Design review of a nanobody against a DUF861 domain-containing protein from Alphaproteobacteria

Target sequence: MSTKPVIFSKPDVELSPSPITPQWIIEGKPNARNKILSQSEDQTACTIVWDCTGGKFNWYYDFDETVHFIEGSVTIEDGHSPARTLGPGDVIFFPAGSHAVWTVHGYIRKVAFCRKVLPAPIGTLIKGLRAVKHRLSPPKGEDSLMGAN

Starting nanobody: QVQLVESGGGLVQTGDSLRLSCAASGRTFSIHAMGWFRQAPGKERELVAAIGYRSKFPYYADFAKGRFTISRDNAKNMLYLRMSSLKPEDTAVYYCAAQVTMIQSILEESFDYWGQGTQVTVSS

Predicted complex (target, then binder):
């Protein structure tokens, strides 16, 4: 009986170009790069390294992203909380569907865990079971969900 | 593991509208972003529009802004491109493409699966 190998990765790997969507750029010419360190077998989750030079831009999140900053400095604004300046050791979570403005102060490097928010079969089952058990069932939904557009 | 099949191309006149469709099949749950590319004879393939899984903020190339609309229906695994005010310069083979890698990039190499293409010809 064989097991799958554990994958080791270091965050100081060489990165490839990953240009920011041009319509998202607010100021400067931020130059972003990334590398996938590992990916789940079903391709619904991954761990990446990403870096970027100075600039200001919007980011619109299609999937959940947990970020651990390892080098540099960035200010994050989400329109809900006061702006925060983050750097090495800080951890931040961007839920799918969120928006943030990034202001990169010269350079930033991060490790990120990304996860697609699926219309869970379990969520669908739970909605059905709750409807039956409670006799009153508001959850229908659109169905919404469609965690995806 | 993912197959993409385009349809809706054809011969139209300047000023007409046309809607392209792309049906995805196979392991469609791994698809994140999708896009339309085009390639005119003697030119490099270029991105037309791209749309994320959540569909809120699509990207459009400059030539497409205001004339083309990308949309997707995740329940049906369909991608669409509505093209209006067509010009002879829009004549090309149009390709549907999909990303299964979780990188938010518009670079052509970030698209992992491609359709065979559908010809659009706009006569003057």
């Amino acid at each position: 009986m064989s097991t799958k190998p554990v994958i080791f990765s270091k965050p100081d790997v060489e990165l490839s170009p990953s240009p920011i969507t041009p319509q998202w750029i607010i100021e400067g010419k931020p130059n972003a790069r990334n590398k996938i360190l590992s990916q789940s077998e079903d391709q619904t989750a991954c761990t990446i390294v990403w870096d970027c030079t100075g600039g200001k831009f919007n980011w619109y999140y299609d999937f959940d992203e947990t970020v651990h900053f390892i080098e540099g400095s960035v200010t994050i604004e989400d329109g809900h909380s006061p702006a925060r300046t983050l750097g090495p050791g800080d951890v931040i979570f961007f839920p799918a569907g969120s928006h943030a403005v990034w202001t990169v102060h010269g350079y930033i490097r991060k490790v990120a865990f990304c996860r697609k928010v699926l219309p869970a079969p379990i969520g669908t089952l739970i909605k059905g079971l709750r409807a039956v058990k409670h006799r009153l069932s508001p959850p229908k939904g659109e169905d919404s969900l469609m965690g995806a557009n | 593991q993912v197959q993409l099949v385009e349809s809706g191309g054809g011969l139209v006149q300047t000023g007409d509208s046309l809607r392209l469709s792309c049906a995805a099949s196979g392991r469609t749950f791994s698809i994140h972003a999708m896009g339309w590319f085009r390639q005119a004879p003697g030119k490099e393939r270029e991105l037309v529009a791209a749309i994320g899984y959540r569909s809120k903020f699509p990207y459009y190339a400059d030539f497409a802004k205001g004339r083309f609309t990308i949309s997707r229906d995740n329940a049906k695994n369909m991608l669409y491109l509505r093209m209006s005010s067509l010009k002879p310069e829009d004549t090309a083979v149009y390709y549907c493409a999909a990303q299964v890698t979780m990188i938010q990039s518009i670079l052509e190499e970030s698209f992992d699966y491609w359709g065979q293409g559908t010809q659009v010809t706009v006569s003057s």

The site on this DUF861 protein spanned a loop and helix at target residues 17 to 24, a strand surface including N34, I36, C46 and C114, and the stretches around Q43, D62 and K116. In the starting design, the binder's CDR1 lay against target D42 to T44 and K116. CDR2 ran from target D62 and Y60 to P22 and Q23, while CDR3 placed M102 among target T44, A45, C46, F63, C114, R115 and K116.

The structures and outcomes described here were all computed, and none was measured. Residues are numbered sequentially along each chain, without an antibody numbering scheme.

1. Changing F to Q at position 29, Y to H at position 53 and F to R at position 57 left computed binding about level with the starting design, which remained the current lead. Binder Q29 lost the phenylalanine's contacts with target D42, T44 and K116, although binder S30 picked up a backbone hydrogen bond to K116. Binder H53 kept its backbone bond to target D62 but left K116, and binder R57 still lay against target Y60. Retained and replacement contacts may have offset the losses.

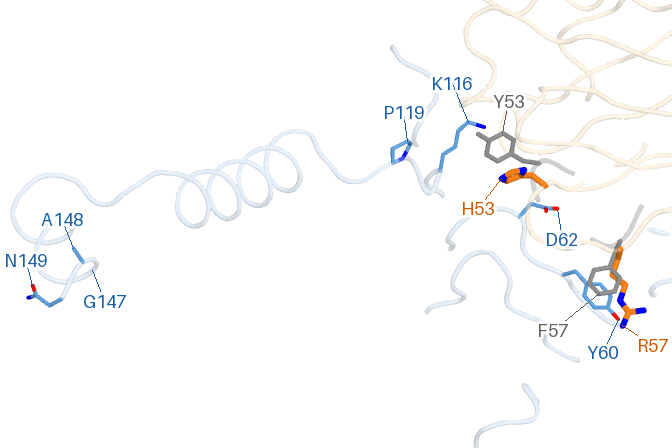
Y to H at position 53 and F to R at position 57, with old side chains in gray, new ones in orange and target residues, including Y60, D62 and K116, in blue. Each close-up shows one of several predicted models, with close polar atoms joined by dashes; the text follows the consensus of the predictions, so the two can differ.

2. R to Y at position 27 made no appreciable difference to predicted affinity and was not kept. The arginine had only grazed target E41, D42 and Q43, and the tyrosine likewise brushed the latter two. Despite the acidic residues nearby, the positive charge seemed to contribute little.

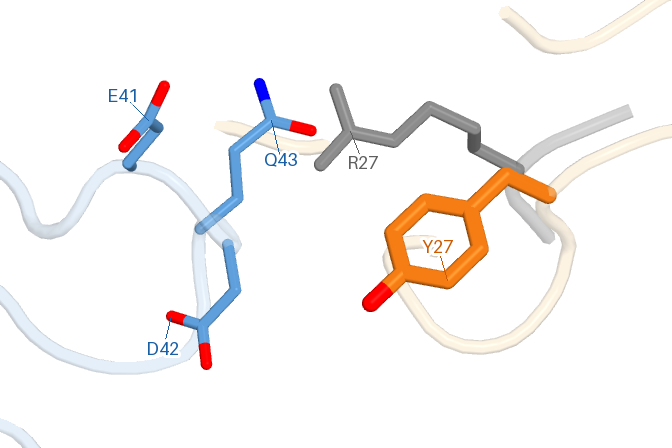
R to Y at position 27, with target E41, D42 and Q43.

3. The mutant with R to S at position 27 scored about the same as the current lead and was set aside. Serine made no lasting contact with the target. Since charged, aromatic and small polar residues fared alike, this position probably lay outside the working interface.

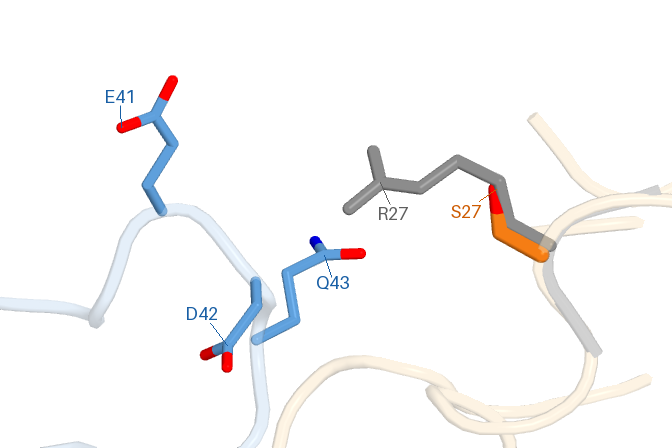
R to S at position 27, with target E41, D42 and Q43.

4. With V to N at position 100, the modelled interaction was essentially unchanged, so valine stayed. Asparagine preserved the packing against target Q43 and added a hydrogen bond to it, while the pose shifted and binder H32 met target F63. The new bond may only have repaid the cost of taking the amides out of water.

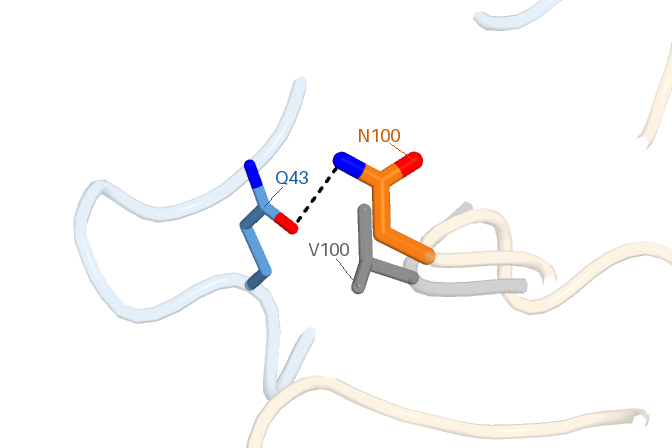
V to N at position 100, with target Q43.

5. S to T at position 55 was neither favored nor disfavored by the calculation, and the current lead stood. Neither residue engaged the target consistently. Binder K65 lost its contact with target Q23 at no evident cost, suggesting that this framework contact was dispensable.

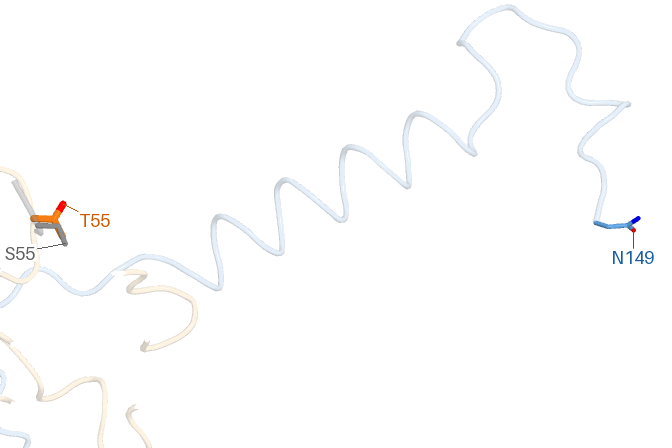
S to T at position 55, with target N149.

6. The combination of Y to V at position 53, K to H at position 56 and Q to S at position 104 lowered predicted affinity and was dropped. Binder V53 retained the backbone bond to target D62, and position 56 stayed clear of the target. Binder Q104 had hydrogen-bonded to the backbone of target Y60 and touched F63, whereas the shorter serine rested against target W59. The pose shifted, and binder F29 and H32 lost their hydrogen bonds to the target. These lost bonds could explain the decline, but no single edit could be blamed.

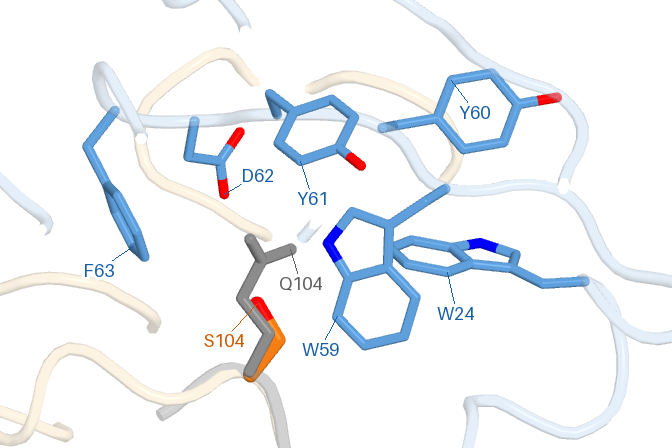
Q to S at position 104, with target W59, Y60 and F63.

7. Computed binding went up with H to N at position 32, and this mutant became the current lead. Histidine had bonded to the backbone of target Q43 and leaned on K116. Asparagine instead hydrogen-bonded to target K116 and packed against F63. Binder Y53 gained packing with target D62 and binder R54 a bond to its backbone, although binder T101 lost target I36. The smaller amide probably suited this space better and let CDR2 settle closer.

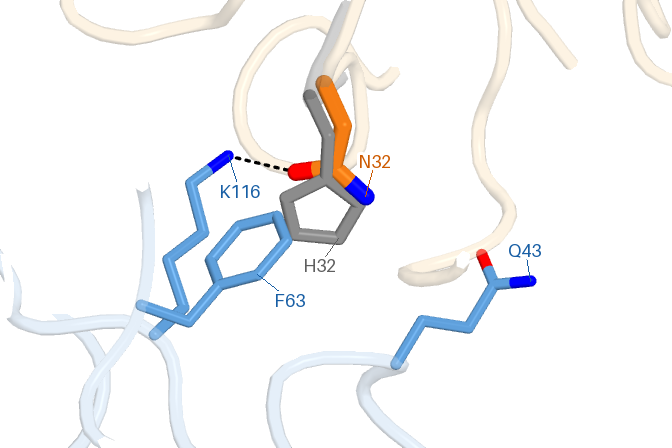
H to N at position 32, with target Q43, F63 and K116.

8. A mutant carrying F to M at position 57, M to Y at position 102 and Q to V at position 104 scored below the current lead and was discarded. Binder M57 added packing and a backbone bond to target W24. Binder Y102 bonded to the backbones of target T44 and A45 but gave up methionine's contacts with R115 and K116. Binder V104, lacking a polar side chain, lost the bond to the backbone of target Y60. The losses may have outweighed the new bonds, though the edits were not tested separately.

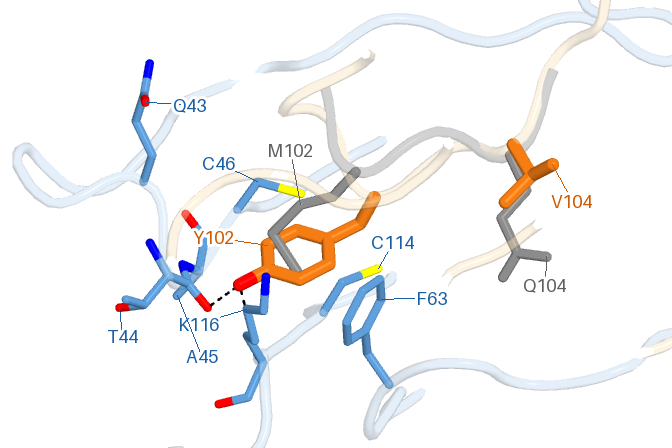
M to Y at position 102 and Q to V at position 104, with target T44, A45, C46, F63, C114 and K116.

9. F to P at position 57 strengthened the modelled interaction and was carried forward alongside N32. Proline kept the packing against target Y60 and gained a backbone hydrogen bond to target W24, while binder F29 added packing against target K116. Proline restricts the backbone, and here it may have held its own carbonyl in a good position to accept the bond.

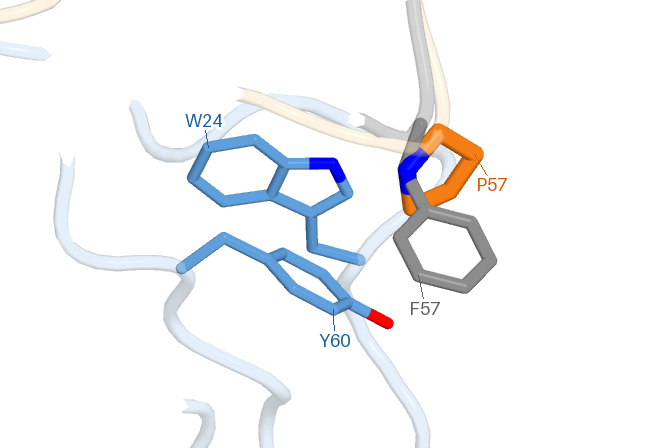
F to P at position 57, with target W24 and Y60.

10. Together, F to Q at position 29, N to W at position 32 and R to H at position 54 sent computed binding sharply down, and none was kept. Binder Q29 lost target T44 and only skimmed K116. Binder W32 lay against target D62, giving up F63 and the bond to K116, and binder H54 lacked arginine's bond to the D62 backbone. The pose shifted, and binder P57 lost its bond to target W24. Because Q29 had been tolerated in mutant 1, the bulky tryptophan or the loss of arginine seemed the likelier cause, though the background differed.

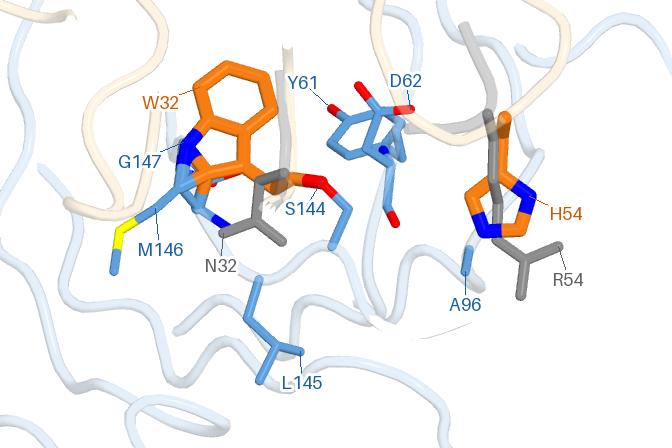
R to H at position 54 and N to W at position 32, with the old binder laid onto the new pose and target Y61, D62 and A96 among the residues drawn.

11. Predicted affinity was lower with I to M at position 106, so isoleucine was retained. It had packed against target P22, whereas methionine made only glancing contact with target T21. Binder I103 also lost target I48, while binder Q104 gained target W59. The branched side chain may have seated this part of CDR3 better than a flexible one.

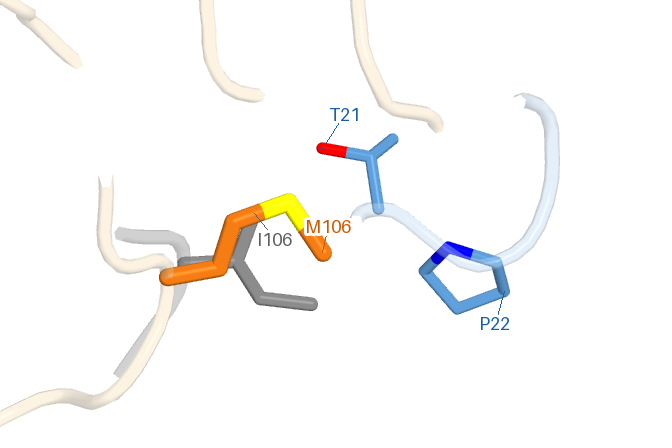
I to M at position 106, with target T21 and P22.

12. Y to L at position 59, I to E at position 103 and I to V at position 106 were, as a set, strongly disfavored by the calculation and went no further. Binder L59 and V106 both failed to reach target P22. Binder E103 lost the packing that isoleucine had made with target N34, I36 and I48. CDR2 gained contacts through S55 and K56 but lost the bond from P57 to target W24. Placing a carboxylate at a largely hydrophobic patch was plausibly costly, though its effect could not be separated from the uncovering of target P22.

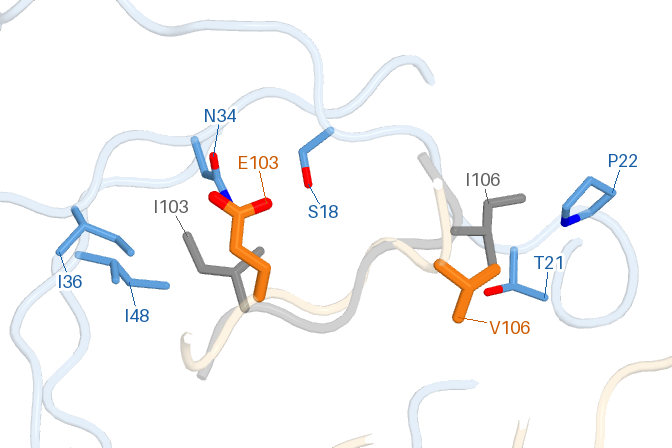
I to E at position 103 and I to V at position 106, with target P22, N34, I36 and I48.

13. The modelled interaction got weaker with P to I at position 57, and proline stayed. Isoleucine kept both the backbone bond to target W24 and the contact with target Y60, and even added packing against W24, so the local contacts did not explain the result. Farther away, binder K65 lost target Q23 and binder I103 lost target I48. Proline's advantage may therefore have come from loop shape more than from the hydrogen bond alone.

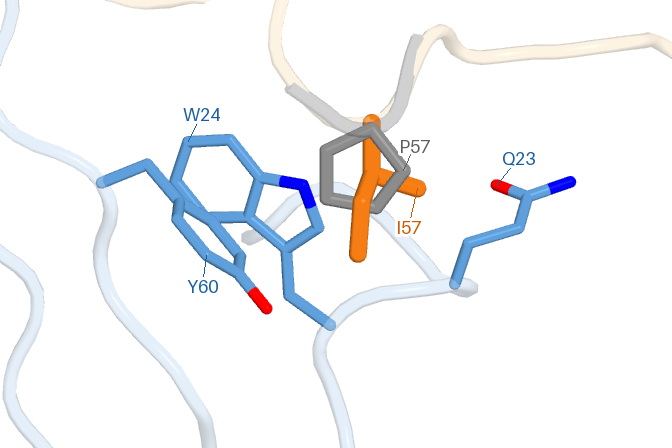
P to I at position 57, with target Q23, W24 and Y60.

14. Combining K to P at position 56, Q to K at position 99 and S to N at position 105 raised predicted affinity, and all three passed into the current lead. Binder K56 had scarcely reached target Y60, whereas proline packed against both that ring and target W24. Binder N105 touched and hydrogen-bonded to target S18, where serine had made no stable contact, and binder Q104 gained target D62. Position 99 stayed out of contact. The new contacts pointed to positions 56 and 105, but neither was isolated.

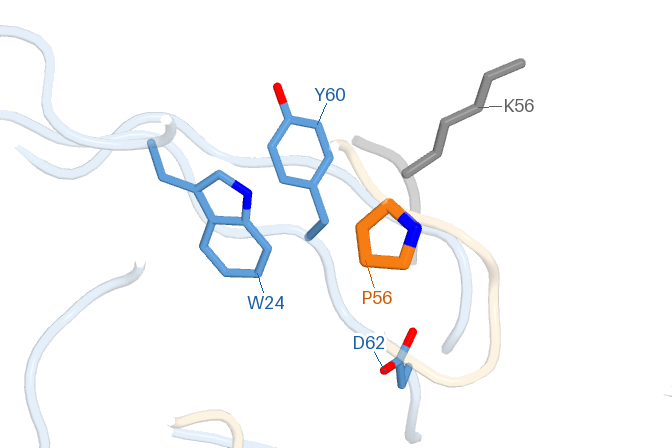
K to P at position 56, with target W24, Y60 and D62.

15. With I to A at position 31, Y to H at position 53 and P to T at position 57, the mutant scored far below the current lead and was rejected. Binder A31 lost the backbone bond to target K116, binder H53 kept its bond to target D62 without the packing, and binder T57 had only a faint contact with target W24. The pose shifted, binder F29 and N32 lost their bonds to K116, and binder P56 left W24. New backbone bonds from binder S30 and S55 apparently could not make up for disturbing both CDR1 and CDR2.

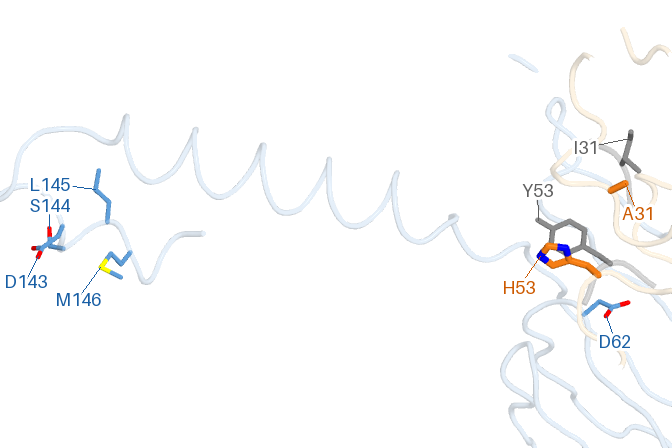
Y to H at position 53 and I to A at position 31, with target D62 and D143 to M146.

The best design was mutant 14, whose predicted affinity was far higher than that of the starting nanobody and whose interface was modelled with confidence. It carried H to N at position 32, K to P at position 56, F to P at position 57, Q to K at position 99 and S to N at position 105.

Final nanobody: QVQLVESGGGLVQTGDSLRLSCAASGRTFSINAMGWFRQAPGKERELVAAIGYRSPPPYYADFAKGRFTISRDNAKNMLYLRMSSLKPEDTAVYYCAAKVTMIQNILEESFDYWGQGTQVTVSS

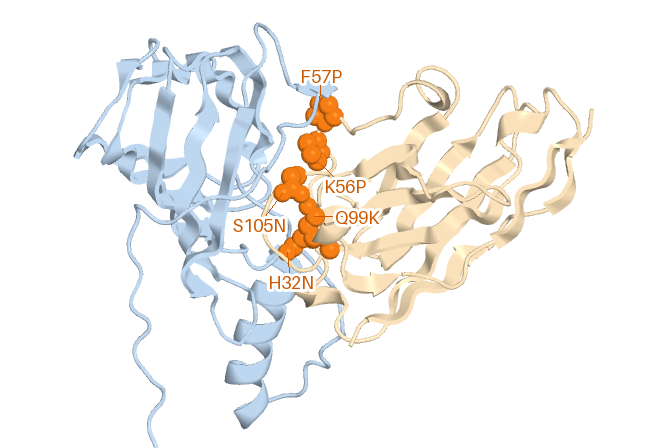
The whole final complex, with the target in pale blue, the binder in pale orange and the side chains that differ from the start as orange spheres.

Against this target, the predictions favored a binder engaged through all three CDRs. In CDR1 they favored a compact amide at position 32, meeting target F63 and K116, with backbone bonds to K116 from neighboring residues. In CDR2 they favored proline at position 57, and possibly at 56, against target W24 and Y60, while binder Y53 and R54 held target D62. In CDR3 the favored design had a flexible hydrophobic methionine at 102, isoleucine at 103 against target I36 and I48, and amides at 104 and 105 reaching the target's Y60 backbone and S18. Isoleucine was preferred to methionine at 106, although its contact with target P22 did not persist in the final model.

The edits tried at binder positions 27, 55 and 100 made little computed difference. The calculation disfavored replacing P57, as well as combinations that put tryptophan at 32, tyrosine at 102, glutamate at 103 or a short side chain at 104. An added hydrogen bond or packing contact did not reliably raise predicted affinity.